# Learning a lysine-edged binding site, one substitution at a time

Near the end of this target's chain, a lysine sits at the edge of an exposed strand, offering both a long greasy stem and a positive charge. A binder can lay an aromatic ring along the stem, set an acid against the charge, or do both. The target is a 2Fe-2S iron-sulfur cluster binding domain-containing protein from Bacteroidota, and the binder is an antibody Fv with a heavy chain (HC) and a light chain (LC). The structures and the outcomes below are all computed; none comes from a measurement of binding.

Target sequence: MKSEEVVKDAVVTIIIDDDEFEYVHHDIKENIVDAAQEEDIDAPFSCMSGVCSSCRAKLLEGKVVMDQTHSLTEEEIEEGFILTCQARPAAKKIVISFDEL

Starting binder: VH: DVQLQESGPSLVKPSQTLSLTCSVTGDSVGNGFWSWIRKFPGNRLEYMGFVYLEDNADYNPSLKSRISITRDTSKNQYYLDLNSVTTEDTATYYCANLSRGYWGQGTLVTVSA VL: DIVLTQSPATLSVTPGNSVSLSCRASQSVGASLHWYQQKSHESPRLLIKYASRSVSGIPSRFSGSGSGTDFTLSINSVETEDFGMYFCQQILSDIYTFGGGTKLEIK

Folding the sequences together gives this model.
Amino acid sequence: MKSEEVVKDAVVTIIIDDDEFEYVHHDIKENIVDAAQEEDIDAPFSCMSGVCSSCRAKLLEGKVVMDQTHSLTEEEIEEGFILTCQARPAAKKIVISFDEL
Amino acid sequence: DVQLQESGPSLVKPSQTLSLTCSVTGDSVGNGFWSWIRKFPGNRLEYMGFVYLEDNADYNPSLKSRISITRDTSKNQYYLDLNSVTTEDTATYYCANLSRGYWGQGTLVTVSA
Amino acid sequence: DIVLTQSPATLSVTPGNSVSLSCRASQSVGASLHWYQQKSHESPRLLIKYASRSVSGIPSRFSGSGSGTDFTLSINSVETEDFGMYFCQQILSDIYTFGGGTKLEIK
Repeated sequence: MKSEEVVKDAVVTIIIDDDEFEYVHHDIKENIVDAAQEEDIDAPFSCMSGVCSSCRAKLLEGKVVMDQTHSLTEEEIEEGFILTCQARPAAKKIVISFDEL
Repeated sequence: DVQLQESGPSLVKPSQTLSLTCSVTGDSVGNGFWSWIRKFPGNRLEYMGFVYLEDNADYNPSLKSRISITRDTSKNQYYLDLNSVTTEDTATYYCANLSRGYWGQGTLVTVSA
Repeated sequence: DIVLTQSPATLSVTPGNSVSLSCRASQSVGASLHWYQQKSHESPRLLIKYASRSVSGIPSRFSGSGSGTDFTLSINSVETEDFGMYFCQQILSDIYTFGGGTKLEIK
């Protein structure tokens, strides 16, 4: 399996209720949820362990590296779903949406 | 309204550098991702690269040894330089912001002796 | 590189009928796929973003479906203004690639 490499200073766009919020993800050790919260982006997430799917979002552009994916089904992974609390950017441009079910 | 306009030579000789300018009005080139795309005869599209945050650029690996994309925020322009061109670089060149759906009209550049 | 294969290369249709255009990726791109229309002497026009999301100003007869490796652009009740080239583009990686295109022409 070829490892994806975490990318410094990715530009991340988060879609929540059709609103777009953009930030620069500076710290390669930080997951997307924590980085978004530091930018005062109020994403719908309450579980930080990756055991539940509350941080689930759809990756619309780019790539991520995830520490754990076991709360996602194979079908969800094929559709592009990620766990933002487990995910770090692996592309320079990232677009994710919390509006997908 | 956002407009992108390509400018530069329509004819370039082999081995020279192709240099194009994209002038942008209605949005700032200092934000977002600003791209160059080309369309070859026969309708094949090729993404060339973009410039973004702090003048970082990312290029199609097939062009990486020959391409440079830069910007000048004070003029609200960004640029394409393609070195060592051959007749295979003959194409219509577009500047674009793909995220926002903005495209220029395109400019045909012919590489010929 | 992620290769996108579009089929058919040319599709002839009588106005009023519906068509589907195929785009297949050499590896999974999730939902990271756009569809463009390009008419003669015009710049590409974004039709569908992120596989299935609508774009403001695009007629509702255009729709997209699929995820992973298999994607479809559907045009319900084709109008004469719809003839031209259609391209898919993957946006999963920073180095985007385009399909070879499908020409939609009048039958």

Residues are numbered sequentially along each chain. The lysine is the target's K92. In the starting model, HC F33 and HC Y52 pack against it, and HC D58 forms a salt bridge with it. HC L53 reaches a greasy patch made by the target's D9, V11 and V24. The light chain covers the target's L60 and E61, with LC Y50 on L60 and LC I91 on E61. The starting design is the first baseline, and each variant is compared with the baseline of its moment.

## 1. LC positions 91 and 94

This variant combined two LC substitutions, I to K at position 91 and D to W at position 94. In the baseline, I91 packed on the target's E61, while D94 made only slight contact with A91 and K92. The variant was far inferior by the score, so the baseline stayed. Neither new side chain could be placed with confidence. A lysine opposite E61 looks reasonable on charge alone, but the tryptophan is much larger than the aspartate it replaced and gives up a negative charge near K92, which may have contributed.

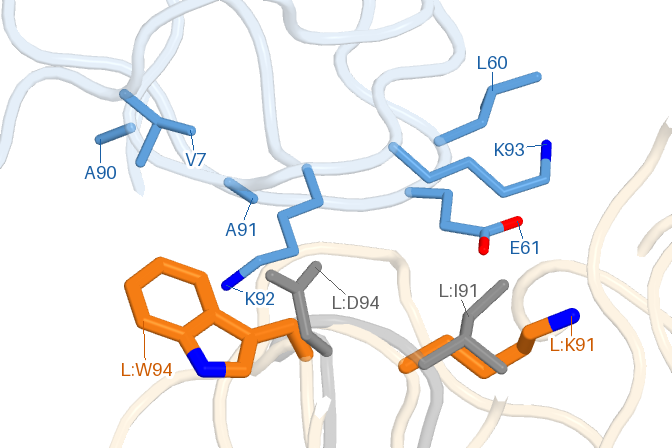
Close-up of I to K at LC position 91 and D to W at LC position 94, with the old side chains gray, the new ones orange and target residues including L60, E61, A91 and K92 blue. Each close-up shows one of several predicted models, with close polar atoms joined by dashes; a bond that most other predictions lack is treated as absent in the text.

## 2. LC positions 31 and 92

Here A became V at LC position 31 and L became F at LC position 92. The old A31 grazed the target's K58, L60 and E79, and the old L92 lightly met G62 and K63. Predicted binding was improved, and both substitutions were carried forward into a new baseline. V31 now packed on K58 and L60, F92 packed on K63, and LC S67 gained packing on E79. Both new side chains are larger and nonpolar, so the likely reason is fuller contact with L60 and the lysine stems, though the two effects cannot be separated.

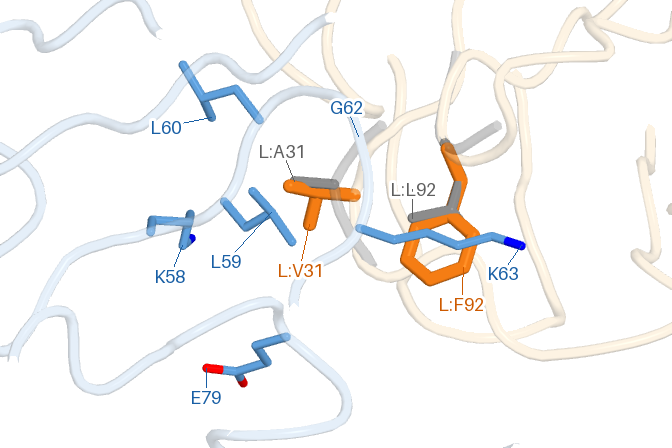
Close-up of A to V at LC position 31 and L to F at LC position 92, with the target's K58, L60, K63 and E79.

## 3. HC position 52 and LC position 30

The next variant paired Y to R at HC position 52 with G to A at LC position 30. Y52 had packed on the target's V11 and K92; G30 had only brushed E78 and G80. Predicted binding was essentially unchanged, and the baseline was kept. R52 gave up the packing but formed a hydrogen bond to the backbone of D9, while A30 touched the same residues as lightly as the glycine had. The new polar contact may have offset the lost packing, even with a positive charge placed near K92.

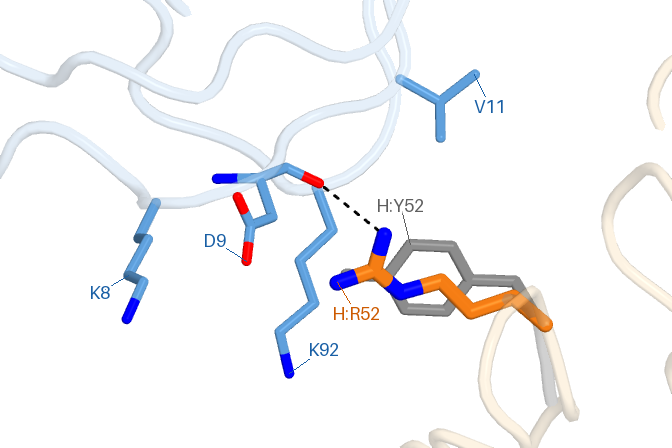
Close-up of Y to R at HC position 52, with the target's K8, D9, V11 and K92.

## 4. HC positions 52 and 53

Two neighbors changed together: Y to I at HC position 52 and L to I at HC position 53. In the baseline Y52 lay on V11 and K92, and L53 on V11 and V24. The variant was predicted to reduce affinity by a large margin and was not adopted. The model gave no trustworthy position for either isoleucine. Isoleucine lacks the aromatic ring that tyrosine set against the lysine, a plausible part of the loss, but the pairing hides how much each position mattered.

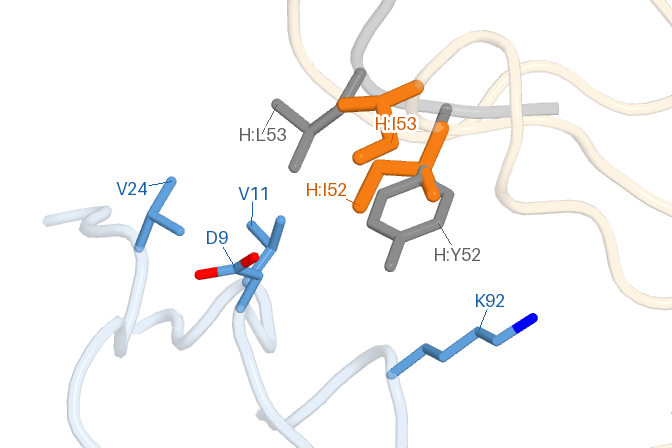
Close-up of Y to I at HC position 52 and L to I at HC position 53, with the target's D9, V11, V24 and K92.

## 5. LC positions 32 and 94

This variant carried S to N at LC position 32 and D to Y at LC position 94. S32 had used its side chain to hydrogen bond to the backbone of the target's L60. D94, by now better engaged than in the starting model, packed on A91 and hydrogen bonded to the backbone of K92. A large predicted loss followed, and the baseline stood. Neither replacement settled into a reliable pose. Asparagine is polar like serine but bulkier, and tyrosine is both larger than aspartate and uncharged; either change could have disturbed this close-fitting region.

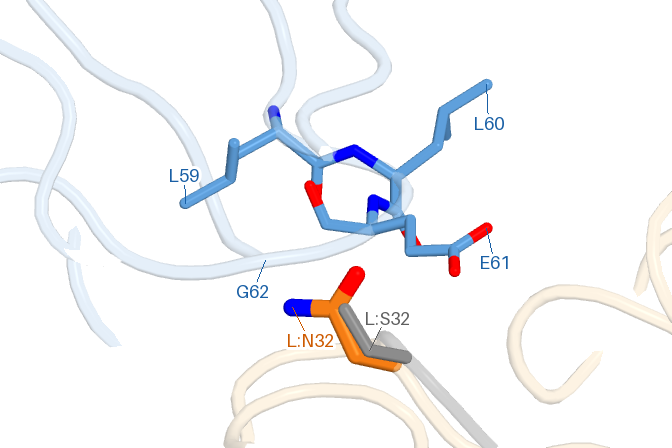
Close-up of S to N at LC position 32, laid onto the earlier design's pose, with the target's L59, L60, E61 and G62.

## 6. LC positions 32 and 91

S to E at LC position 32 was joined by I to Y at LC position 91. The serine still hydrogen bonded to the backbone of L60. I91 packed on E61 and also paired backbone to backbone with G62. By the score this variant was far inferior, and it was set aside without a dependable placement for E32 or Y91. A glutamate at position 32 brings a negative charge close to the target's own E61, so repulsion is a reasonable suspicion, while the tyrosine's added bulk remains a second, untested one.

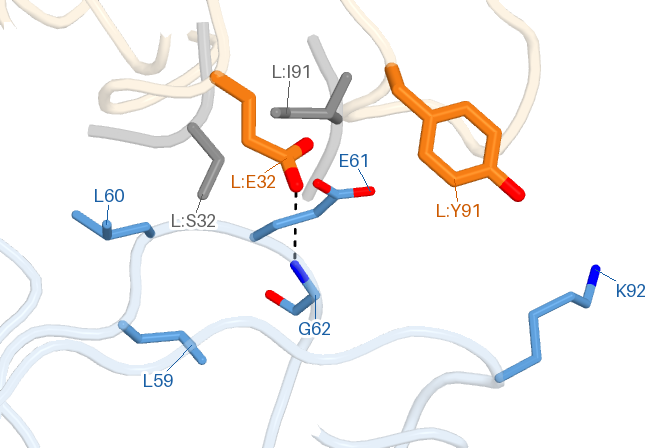
Close-up of S to E at LC position 32 and I to Y at LC position 91, with the target's L60, E61, G62 and K92.

## 7. HC position 52 and LC positions 31 and 92

Three substitutions came together: Y to F at HC position 52, V to I at LC position 31, and F to L at LC position 92. The old residues packed on V11 and K92, on K58 and L60, and on K63, respectively. Affinity was expected to fall sharply, and the baseline did not change. None of the three new side chains had a confident pose. All are conservative in polarity or size, and the contacts do not show which one did the harm.

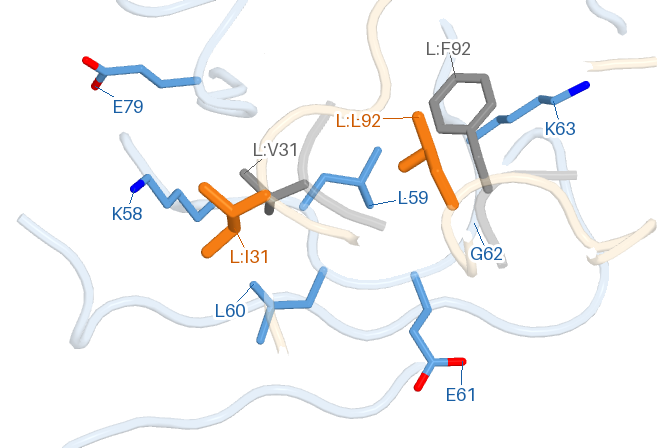
Close-up of V to I at LC position 31 and F to L at LC position 92, with the target's K58, L60, K63 and E79.

## 8. HC positions 52 and 53 again

Y to I at HC position 52 returned, this time with L to D at HC position 53. Y52 had been packing on V11 and K92, and L53 on V11 and V24. Predicted binding was plainly reduced, so the baseline remained. I52 kept only a faint touch on V11, and D53 found no lasting partner on the target. HC N56 and the backbone of HC A57 gained hydrogen bonds to K92, but the salt bridge from HC D58 was lost. A charged aspartate is probably a poor match for the greasy surface of V11 and V24.

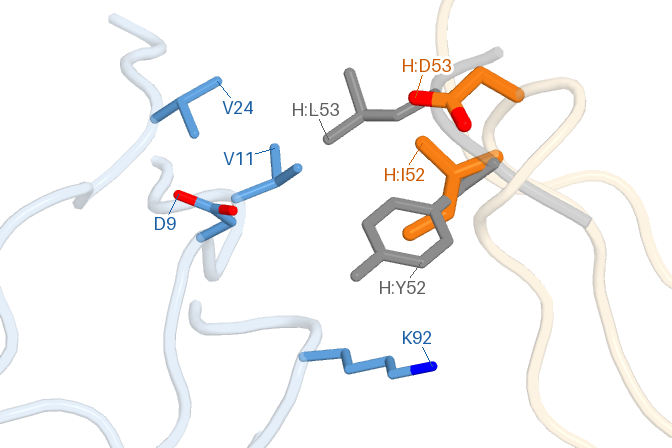
Close-up of Y to I at HC position 52 and L to D at HC position 53, with the target's D9, V11, V24 and K92.

## 9. LC positions 50 and 94

This variant combined Y to L at LC position 50 with D to E at LC position 94. Y50 packed on the target's L60; D94 packed on A91 and hydrogen bonded to the backbone of K92. The score placed it far below the baseline, which was retained. Neither leucine nor glutamate was positioned reliably. Glutamate keeps the charge of aspartate but is longer, so charge alone may not be enough at position 94, although the change at position 50 may share the blame.

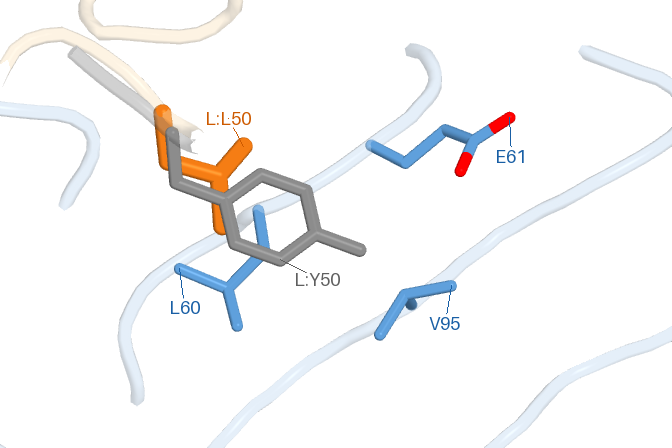
Close-up of Y to L at LC position 50, laid onto the earlier design's pose, with the target's L60, E61 and V95.

## 10. LC position 94 alone

A single substitution, D to L at LC position 94, tested this position by itself. The aspartate was still packing on A91 and hydrogen bonding to the backbone of K92. The result was a large predicted loss, and the baseline held. L94 kept no steady contact with the target, and the backbone pairing between LC I91 and G62 disappeared too. Leucine's side chain cannot form hydrogen bonds, which likely explains part of the damage.

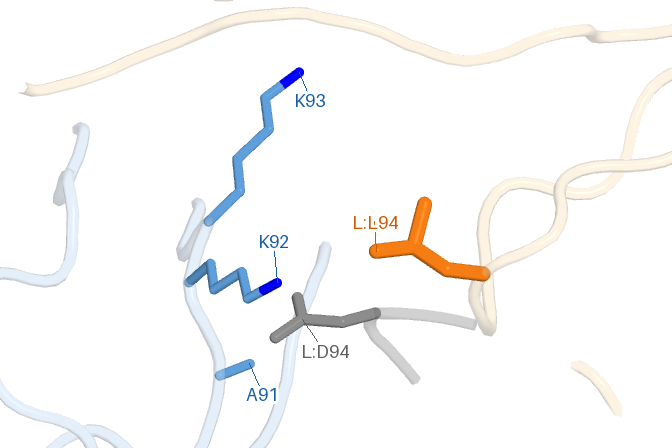
Close-up of D to L at LC position 94, with the target's A91, K92 and K93.

## 11. HC positions 52 and 99

Y to L at HC position 52 was made alongside S to P at HC position 99. Y52 packed on V11 and K92, whereas S99 made only light contact with E61 and K93. The variant was far inferior to the baseline by the score and was dropped. Both new residues lacked a confident pose. Leucine is nonpolar but not aromatic, and proline is unusually rigid; either property could be at fault.

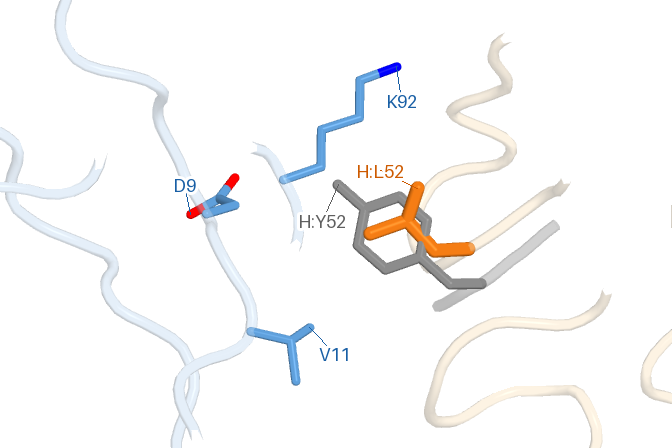
Close-up of Y to L at HC position 52, with the target's D9, V11 and K92.

## 12. LC position 53

Only one residue changed here: R to V at LC position 53. The arginine packed on the target's L60 and formed a salt bridge with E100. The variant was far superior by the score and became the new baseline. V53 made no steady contact with the target, HC S99 gained packing on K93, and LC Y96 lost its hydrogen bond to E61. The contacts do not account for so large a predicted gain. What the result does suggest is that a visible salt bridge is not always worth keeping.

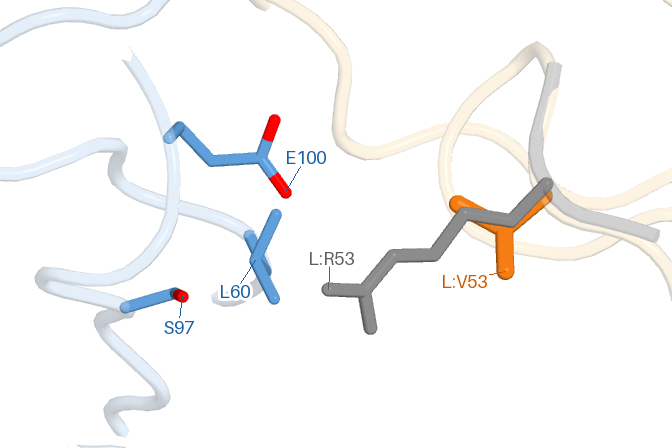
Close-up of R to V at LC position 53, with the target's L60, S97 and E100.

## 13. LC positions 32, 91 and 93

Three LC substitutions were made at once: S to A at position 32, I to G at position 91, and S to D at position 93. S32 hydrogen bonded to the backbone of L60, I91 packed on E61 and paired backbone to backbone with G62, and S93 had no steady contact. Predicted binding was improved, and all three were carried forward. A32 only skimmed L60, E61 and G62, and G91 kept the backbone pairing. D93 formed a salt bridge with K63, while LC H34 and LC Y96 gained hydrogen bonds to E61; HC S99 lost one to E61. The opposite charges of D93 and K63 offer a plausible reason, but no variant isolates it.

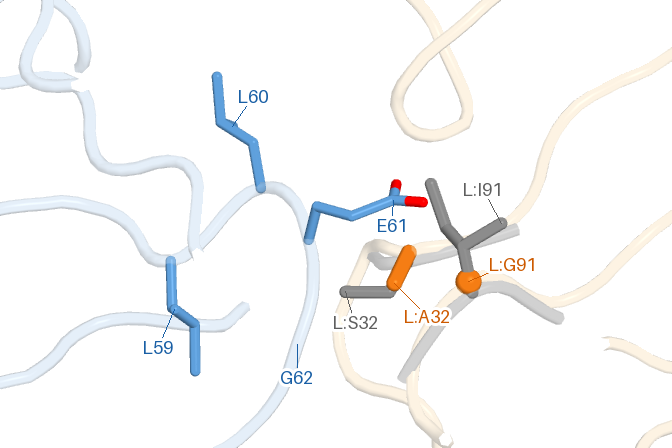
Close-up of S to A at LC position 32 and I to G at LC position 91, with the target's L59, L60, E61 and G62.

## 14. HC positions 52 and 53, with LC position 50

This variant joined Y to V at HC position 52, L to V at HC position 53, and Y to F at LC position 50. In the current baseline, HC Y52 packed on V11 and K92 and hydrogen bonded to the backbone of D9, L53 packed on D9 and V24, and LC Y50 packed on L60. Affinity was expected to drop by a wide margin, and the baseline was kept. V52 held only V11, V53 only V24, and F50 packed on L60, E61 and V95. HC R100 gained a salt bridge with the target's E22, but HC D58 lost its own with K92. The smaller valines covering less surface may be part of the reason.

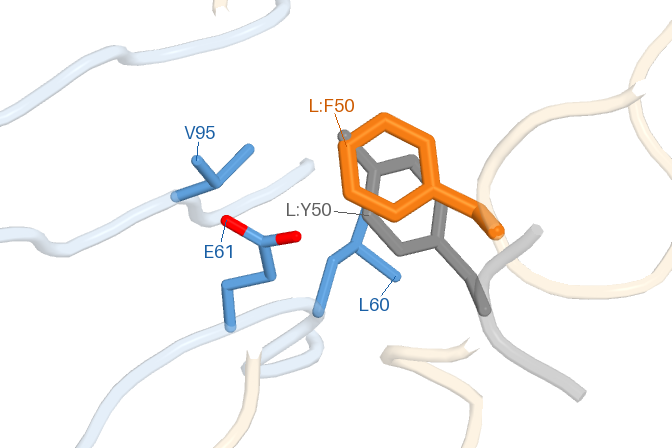
Close-up of Y to F at LC position 50, with the target's L60, E61 and V95.

## 15. HC position 54 and LC positions 91 and 92

E to K at HC position 54 was combined with G to A at LC position 91 and F to Y at LC position 92. E54 had no steady target contact, G91 paired backbone to backbone with G62, and F92 packed on K63. The score barely moved, and the baseline stayed. K54 was equally idle, A91 kept the pairing and added packing on E61, and Y92 still packed on K63. An aromatic ring is retained at position 92, consistent with the steady result.

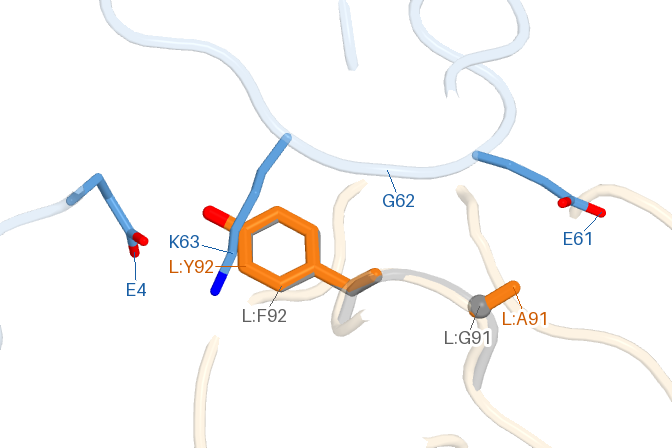
Close-up of G to A at LC position 91 and F to Y at LC position 92, with the target's E4, E61, G62 and K63.

## 16. HC position 99 alone

The last variant changed S to A at HC position 99. The serine had been packing on the target's K93. Predicted binding was about the same, so the substitution was not carried forward. A99 packed on K93 as well, suggesting that the serine's hydroxyl contributes little here.

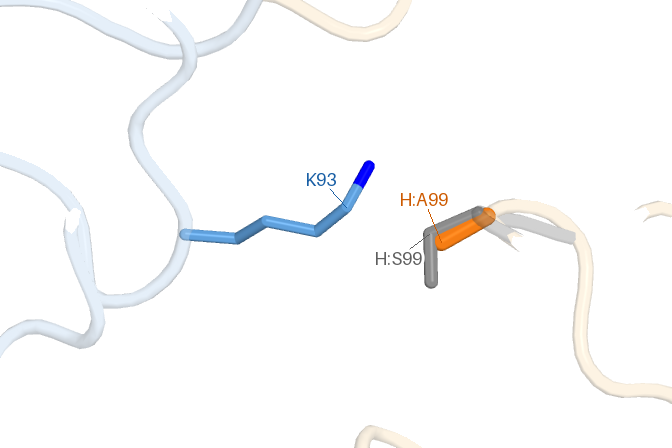
Close-up of S to A at HC position 99, with the target's K93.

## The final design

The overall best is the baseline set by variant 13. It carries six LC substitutions relative to the start: A31V, S32A, R53V, I91G, L92F and S93D. It was far superior to the starting design by the score, and its predicted interface is confident.

Final binder: VH: DVQLQESGPSLVKPSQTLSLTCSVTGDSVGNGFWSWIRKFPGNRLEYMGFVYLEDNADYNPSLKSRISITRDTSKNQYYLDLNSVTTEDTATYYCANLSRGYWGQGTLVTVSA VL: DIVLTQSPATLSVTPGNSVSLSCRASQSVGVALHWYQQKSHESPRLLIKYASVSVSGIPSRFSGSGSGTDFTLSINSVETEDFGMYFCQQGFDDIYTFGGGTKLEIK

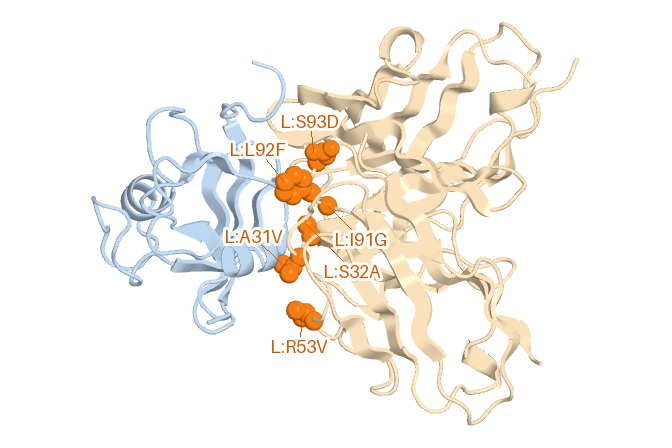
The whole final complex, with the target pale blue, the binder pale orange, and the side chains that differ from the start shown as orange spheres.

## What this target wants from a binder

The predictions favor a heavy chain that grips K92 and the neighboring greasy patch. HC F33 and HC Y52 pack on the lysine, and HC D58 answers its charge. At HC position 52, I, F, L and V all appeared in losing variants, while R held even; every one of these came with other substitutions, so tyrosine is the safe choice rather than a proven need. Leucine at HC position 53 suits V24 and its surroundings, and I, D and V fared poorly there, always alongside a change at position 52.

On the light chain, the clearest requirement is aspartate at position 94. Leucine alone was predicted to be very costly, and W, Y and E also lost in combinations. Position 92 appears to favor an aromatic side chain against K63, and position 31 a valine against K58 and L60. An acid at position 93 can meet K63. Small residues at positions 32 and 91 appeared in the best design, while larger ones (N or E at 32, K or Y at 91) appeared in losing pairs. Tyrosine at position 50 is best left in place, though L and F were never tested there alone.

The main things to avoid are losing the aspartate at LC position 94 and restoring the arginine at LC position 53, whose salt bridge with E100 was predicted to be worth less than its removal. HC position 99 tolerates alanine, so effort is better spent elsewhere.